# Editing an antibody against an ArsR family regulator

The target is an ArsR family transcriptional regulator from Thermoproteaceae.

Target sequence (residues carry no prefix): MSKPSFPLHYVIYQYLKMKKESSIKDLMQALKAFGYENVDEGEVLRVLMRLELNGLVAVSTDRKYKYYIKLRQ

Starting antibody Fv (heavy chain H: and light chain L:, each numbered sequentially): VH: EVQLVQSGAEVKKPGSSVKVSCKASGGSISRFALSWVRQAPGQGLEWMGVIIPILGLKNYAQKFQGRVTITADESTSTAYMELSSLRSEDTAVYYCARHESDGDALASWGQGTLVTVSS VL: NFMLTQPHSVSESPGKTVTISCTRSSGNIGANGVQWYQQRPGSAPTTVIYENKNRPSGVPDRFSGSIDSSSNSASLTISGLKTEDEADYYCQSGDIKSISNVFGGGTKLTVL

Here is the predicted structure of the unmutated complex.
Amino acid sequence: MSKPSFPLHYVIYQYLKMKKESSIKDLMQALKAFGYENVDEGEVLRVLMRLELNGLVAVSTDRKYKYYIKLRQ
Amino acid sequence: EVQLVQSGAEVKKPGSSVKVSCKASGGSISRFALSWVRQAPGQGLEWMGVIIPILGLKNYAQKFQGRVTITADESTSTAYMELSSLRSEDTAVYYCARHESDGDALASWGQGTLVTVSS
Amino acid sequence: NFMLTQPHSVSESPGKTVTISCTRSSGNIGANGVQWYQQRPGSAPTTVIYENKNRPSGVPDRFSGSIDSSSNSASLTISGLKTEDEADYYCQSGDIKSISNVFGGGTKLTVL
């Protein structure tokens, strides 16, 4: 609970609903544009795992980008 | 840390509207999600809706759809909840509460605003 | 969309252990995070457990949260009960997709 208040789970899910898929690099750049300064990859991954547990996204390993995310239908 | 201070108690007649304010200090209202929760006397907590200013999004519980409006004013760091067509069963304490960043936990609660609807 | 069901009341003696259940009607319990709030009369609720099992700073370790996927329920367990634990307890969870939240009906804990 290191970055209280910023609604990371809502922001990430809304971003993926719009883009359908993203590399983790592109996602972290987008979070900076929303004003999430000093983006922490660990926090982002934790949220992505939660979205995957909810059946909302699929997270895969991509050697080019490390993690790749697709919105699930 | 972020503190939420709400407007004072109100007495309203049935059929009127009430607008409760929730001012954030120690952080900007535009940077977090904020829910409104009410509690009628002797009753449980009831979620009314949420606003997520950075996304320009809001959502209301079905029970309140059409009667509730939640807004935020970034310049004053203040959120508002307006409930229209008041009935006696709307008598309750109304709370605003700030969401945590990685979930739906309500981390900070306002002190509550008693709204009494009496004929 | 979904409901969270809690027992109306529970009671237990000081020093003993009590468990309060919270059953989710649809969707997987715990996947959206379950919170537990303590509320004393005249006060706003305070968090005792968030995200299924985590304790905020200042909450004693005798408060614990757990998930049982087979019954689709969460539990708040309070060991070493003290008289100050007497309060109303609410579970709460949400749905990220619909941006919605639900509270359980609440449980009155009496410490006899």

All structures and binding effects here are computational predictions, not experimental measurements.

## The CDR3 loops and the helix around Y10

Problem 1: H:D104, in CDR-H3, hydrogen bonds to the target's H9 and Y10. What does H:D104Y do?

Solution: Predicted binding is greatly reduced, and the antibody cannot be placed reliably. A bulky ring probably cannot reproduce the bonds of a short carboxylate. The starting design remains the reference, the best so far, on which the next edit is made.

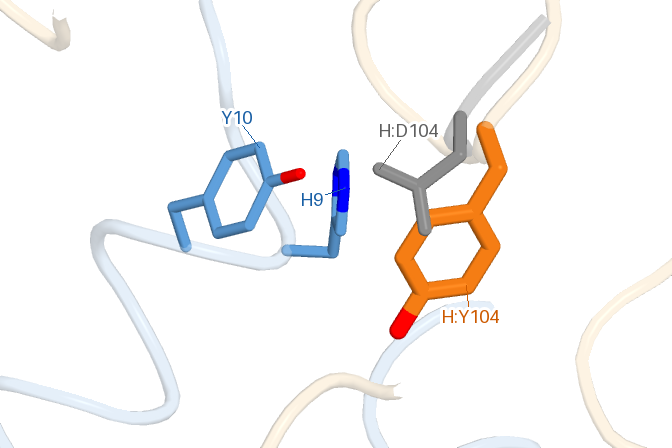
H:D104Y beside H9 and Y10, with the old side chain gray, the new one orange and target residues blue. Dashes in these pictures mark polar contacts in a single prediction; only those that persist from model to model count as bonds in the text.

Problem 2: L:K97, in CDR-L3, rests against Y13 and L56. What happens when L:K97D reverses its charge?

Solution: The variant scores far below the reference, with no dependable binding pose. Aspartate lacks lysine's long hydrocarbon stem, so lost packing could matter as much as charge.

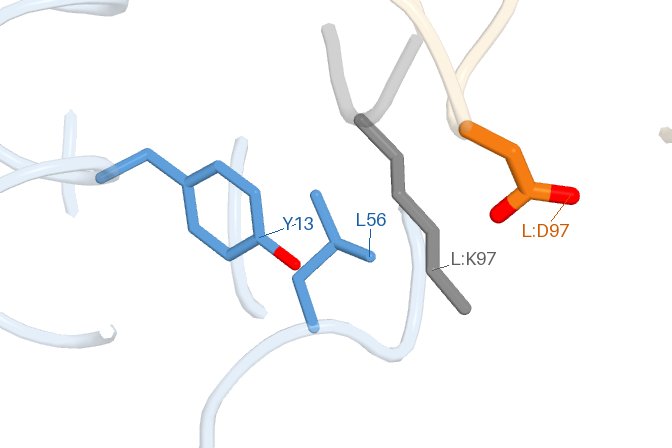
L:K97D laid onto the earlier design's pose, near Y13 and L56.

## The heavy-chain loops near F6 and G35

Problem 3: H:R31, in CDR-H1, hydrogen bonds to the backbone of G35, while the backbone of H:G103, in CDR-H3, bonds to H9. How do H:R31F and H:G103L fare together?

Solution: Predicted binding is sharply reduced, and the pose becomes uncertain. Replacing glycine may strain the loop, and phenylalanine removes a charge, but the two effects cannot be separated.

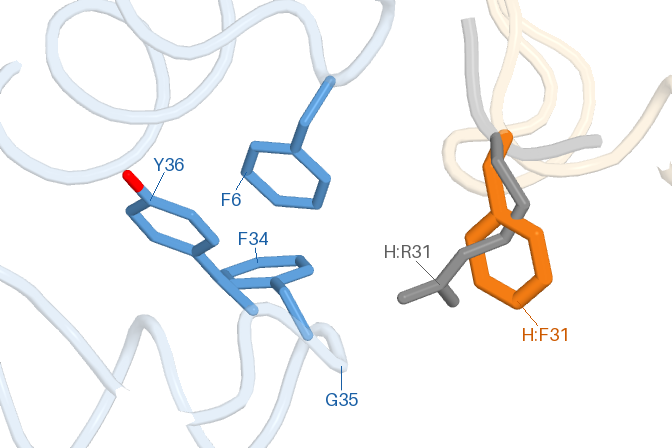
H:R31F laid onto the earlier design's pose, near F6, F34, G35 and Y36.

Problem 4: H:I54, in CDR-H2, touches F6 and F34, and H:D104 bonds to H9 and Y10. What if both grow, through H:I54W and H:D104E?

Solution: This pair scores far below the reference and yields no trustworthy pose. Tryptophan may crowd the phenylalanines, or glutamate may carry its charge past its partners.

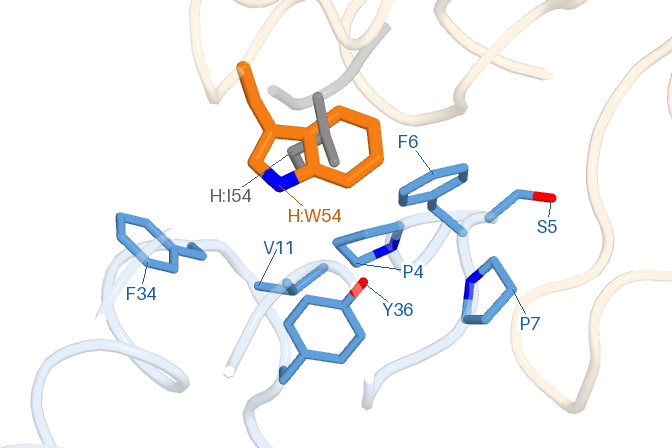
H:I54W among target residues including F6, P7 and F34.

Problem 5: H:R31K keeps a positive charge at the position that bonds to G35. Does the swap matter?

Solution: Predicted binding is essentially unchanged, and the reference keeps arginine. Lysine loses the G35 bond and only grazes S5, F6 and P7, suggesting that this bond is dispensable.

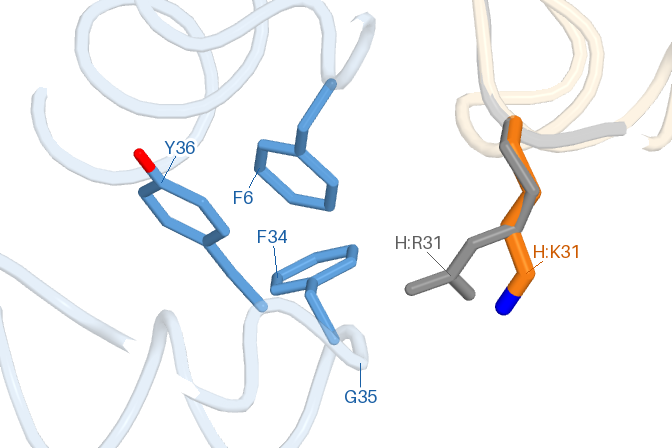
H:R31K with F6, F34, G35 and Y36.

## The light chain and the helix around R50

Problem 6: L:I96, in CDR-L3, nestles among H9, Y13, R50, L51 and L56. How does the aromatic ring of L:I96F compare?

Solution: It scores below the reference. Phenylalanine keeps H9, R50 and L51 but loses Y13 and L56, and neighboring L:K97 also loses Y13. The flat ring probably fits this spot less well than a branched chain.

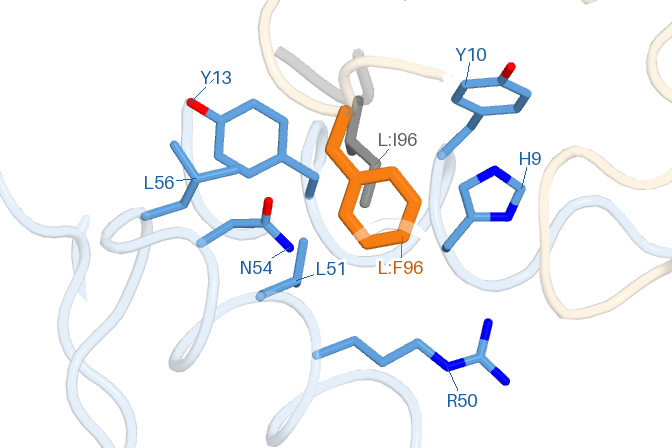
L:I96F among target residues including H9, Y13, R50, L51 and L56.

## CDR-H2, CDR-H3 and the target's N-terminal stretch

Problem 7: H:L57 touches Q14, while H:S101 lies against P4, S5 and F6 and shares a backbone hydrogen bond with L8. What follows from H:L57H plus H:S101N?

Solution: Predicted binding is greatly reduced, leaving no reliable pose. Asparagine may be too large for serine's close approach, though the histidine could equally be responsible.

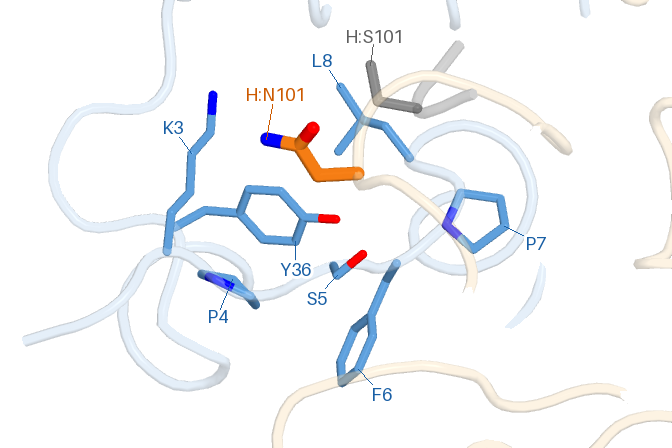
H:S101N beside Y36 and the stretch from K3 to L8.

## The edges of the interface

Problem 8: L:N54, in CDR-L2, has no lasting contact with the target. What is the effect of L:N54K?

Solution: The variant scores above the reference and replaces it. Lysine makes no lasting contact either. Elsewhere, L:N32 moves its hydrogen bond from the target's N54 to R50, L:I96 gains Y10, and H:I54 loses F34. The benefit seems indirect, and these contacts do not clearly explain it.

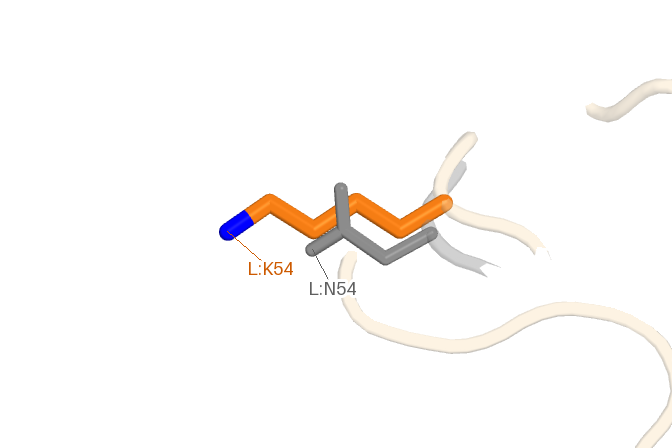
L:N54K, with no target residue close enough to draw.

Problem 9: In this reference, H:R31 touches F6 as well as bonding to G35. How does H:R31I fare?

Solution: Predicted binding is strongly reduced. Isoleucine touches P4 instead, and CDR-H3 loses the backbone hydrogen bonds from H:S101 to L8, H:D102 to R50 and H:G103 to H9. Since lysine is tolerated, the position seems to prefer a long, flexible, positive side chain.

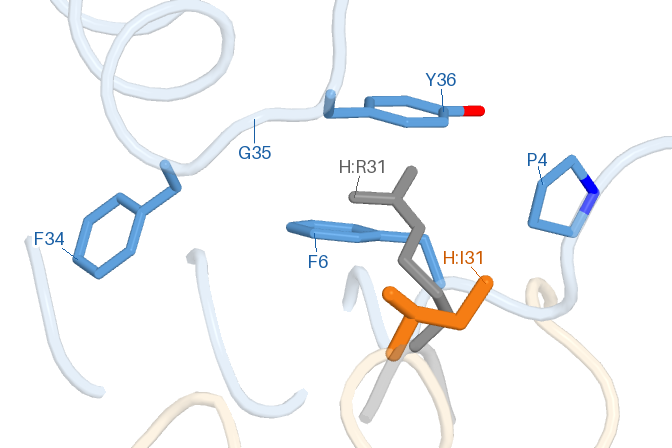
H:R31I with P4, F6, F34, G35 and Y36.

## The heavy chain around F6 and P7

Problem 10: H:I54 now rests on P7, and H:H99, in CDR-H3, just brushes S5 and Y10. What do H:I54M and H:H99L do together?

Solution: Predicted binding is improved, and both edits enter the reference. The pose shifts, with H:M54 against P4, F6 and F34 and H:L99 against P7. H:R31 trades F6 and G35 for S2 and a backbone bond with S5, while H:A33 gains F6 and H:L55 loses V11. Pliable hydrophobic side chains plausibly suit this proline and phenylalanine surface, but neither edit can be credited alone.

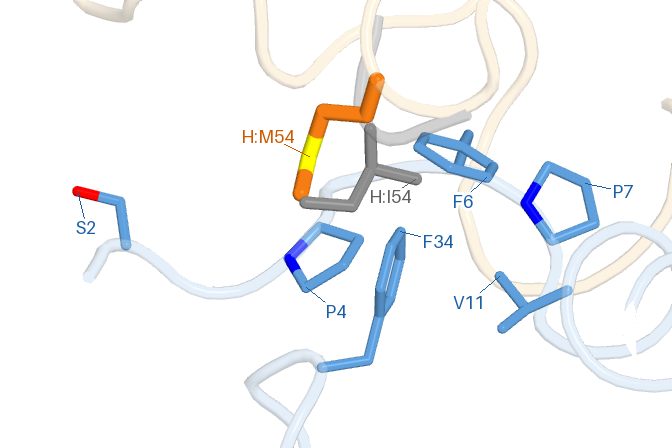
H:I54M among target residues including P4, F6, P7 and F34.

Problem 11: H:E100, in CDR-H3, only skims F6 and P7. What happens when H:E100A removes its charge?

Solution: The variant scores about level with the reference, so glutamate stays. Alanine skims the same residues, suggesting that the carboxylate contributes little.

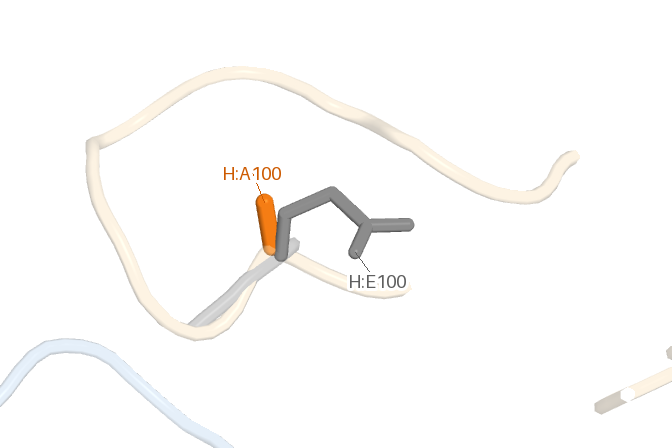
H:E100A, with no target residue near enough to show.

## CDR-L3 beside Y10

Problem 12: L:S98 makes no persistent target contact. What comes of L:S98L?

Solution: It scores far below the reference. Leucine has no persistent contact either, so the contacts offer no explanation. One possibility is that the loop's shape depends on a small or polar residue here.

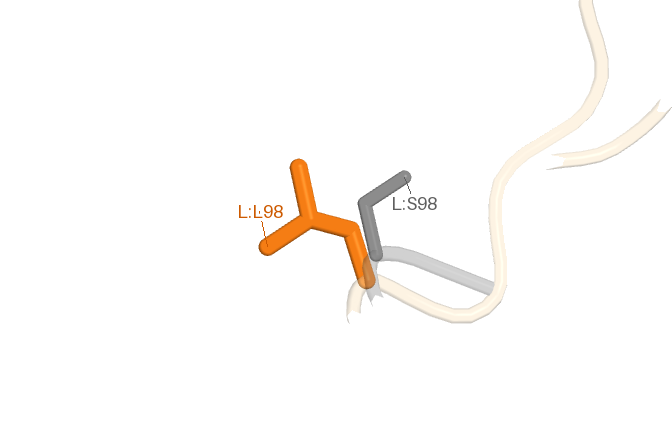
L:S98L, with no target residue in drawing range.

Problem 13: L:I99 leans on Y10. What does trimming it with L:I99A do?

Solution: Predicted binding is improved, making this the new reference. Alanine still touches Y10. Meanwhile H:L99 gains Y10 and H:L55 gains Q14, although H:M54 loses F34 and L:I96 loses Y13. Less bulk may let the target helix settle against the heavy chain.

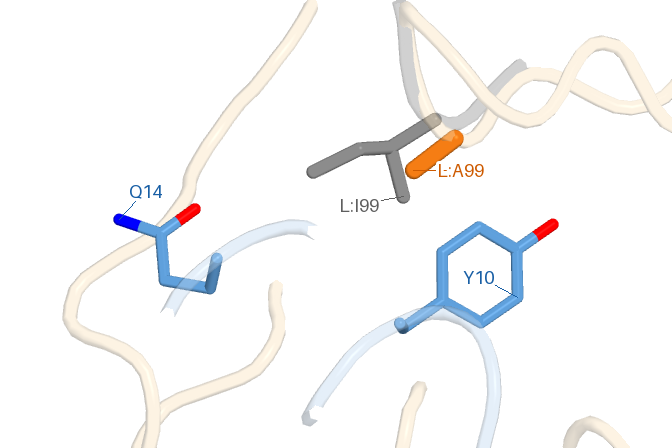
L:I99A beside Y10 and Q14.

## The helix face from H9 to Q14

Problem 14: H:L55, in CDR-H2, spans F6, Y10, V11 and Q14. How does the shorter side chain of H:L55V compare?

Solution: The variant scores below the reference. Valine keeps F6, V11 and Q14 but loses Y10, probably for lack of reach. H:R31 also rearranges along M1, S2 and P4.

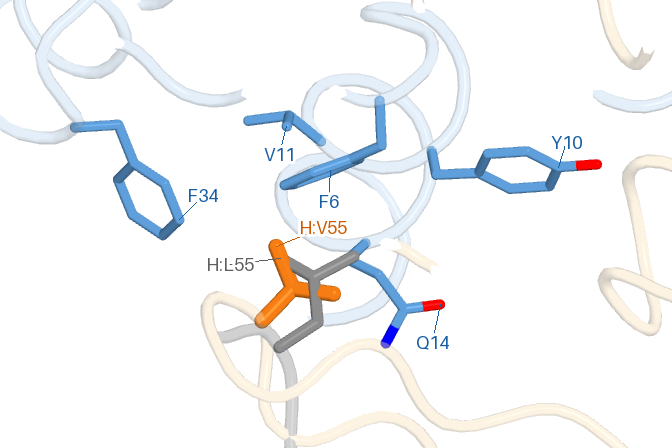
H:L55V with F6, Y10, V11, Q14 and F34.

Problem 15: H:L55I keeps that leucine's size but moves its branch point. How does the same patch respond?

Solution: Predicted binding is reduced. Isoleucine holds Y10 and Q14 but loses F6 and V11, even as H:R31 gains P4, H:I52 gains Y10 and H:M54 gains F34. Both valine and isoleucine branch next to the backbone, which may keep them from spanning the patch.

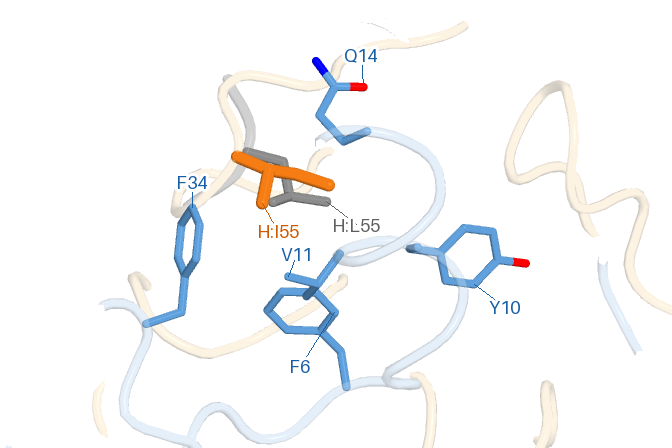
H:L55I with F6, Y10, V11, Q14 and F34.

Problem 16: H:D104 bonds to H9 and Y10 and presses against the latter, while L:K97 lies on Y13 and L56. What results from H:D104W with L:K97E?

Solution: The pair scores far below the reference, with no credible pose. Either edit could be responsible, since one echoes the aromatic swap of trial 1 and the other the charge reversal of trial 2.

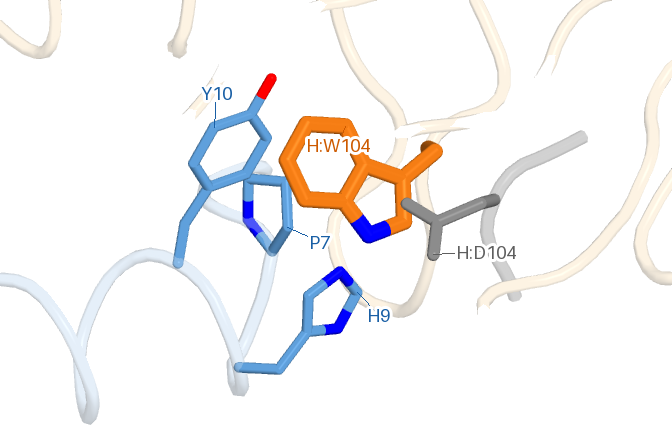
H:D104W beside P7, H9 and Y10.

## The whole interface

The best design carries H:I54M, H:H99L, L:N54K and L:I99A. It scores far above the start, and its interface is predicted with confidence.

Final sequence: VH: EVQLVQSGAEVKKPGSSVKVSCKASGGSISRFALSWVRQAPGQGLEWMGVIIPMLGLKNYAQKFQGRVTITADESTSTAYMELSSLRSEDTAVYYCARLESDGDALASWGQGTLVTVSS VL: NFMLTQPHSVSESPGKTVTISCTRSSGNIGANGVQWYQQRPGSAPTTVIYENKKRPSGVPDRFSGSIDSSSNSASLTISGLKTEDEADYYCQSGDIKSASNVFGGGTKLTVL

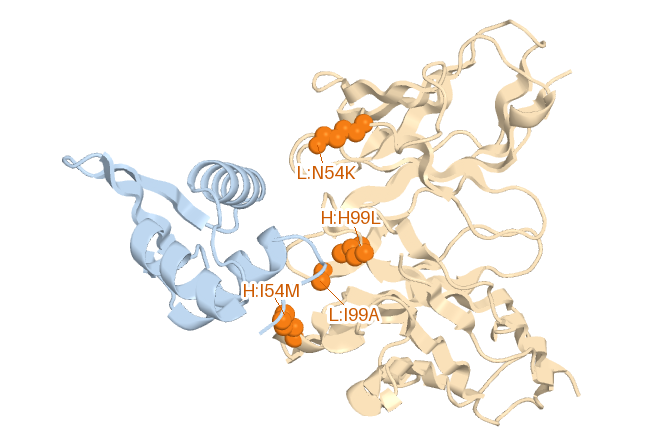
The final complex, with the target pale blue, the binder pale orange and side chains that differ from the start as orange spheres.

Along the target's N-terminal stretch, the predictions favor hydrophobic packing: H:M54 on M1, P4 and F6, and H:L99 on P7 and nearby Y10, tested only as a pair. A long, positive residue suits H:31, and H:S101 lies against S5 and F6.

On the adjoining helix, they favor aspartate at H:104 to bond with H9 and Y10, leucine at H:55 to bridge from F6 to Q14, and a small alanine at L:99. Toward R50 and L56, they favor isoleucine at L:96 and lysine at L:97. R50 also makes a salt bridge with L:E51 and a hydrogen bond with L:N32, though neither position is tested. Lysine at L:54 appears to help indirectly.

The predictions argue against aromatics at H:104 and L:96, an acidic residue at L:97, isoleucine at H:31, valine or isoleucine at H:55, and leucine at L:98, even though that position has no lasting contact with the target.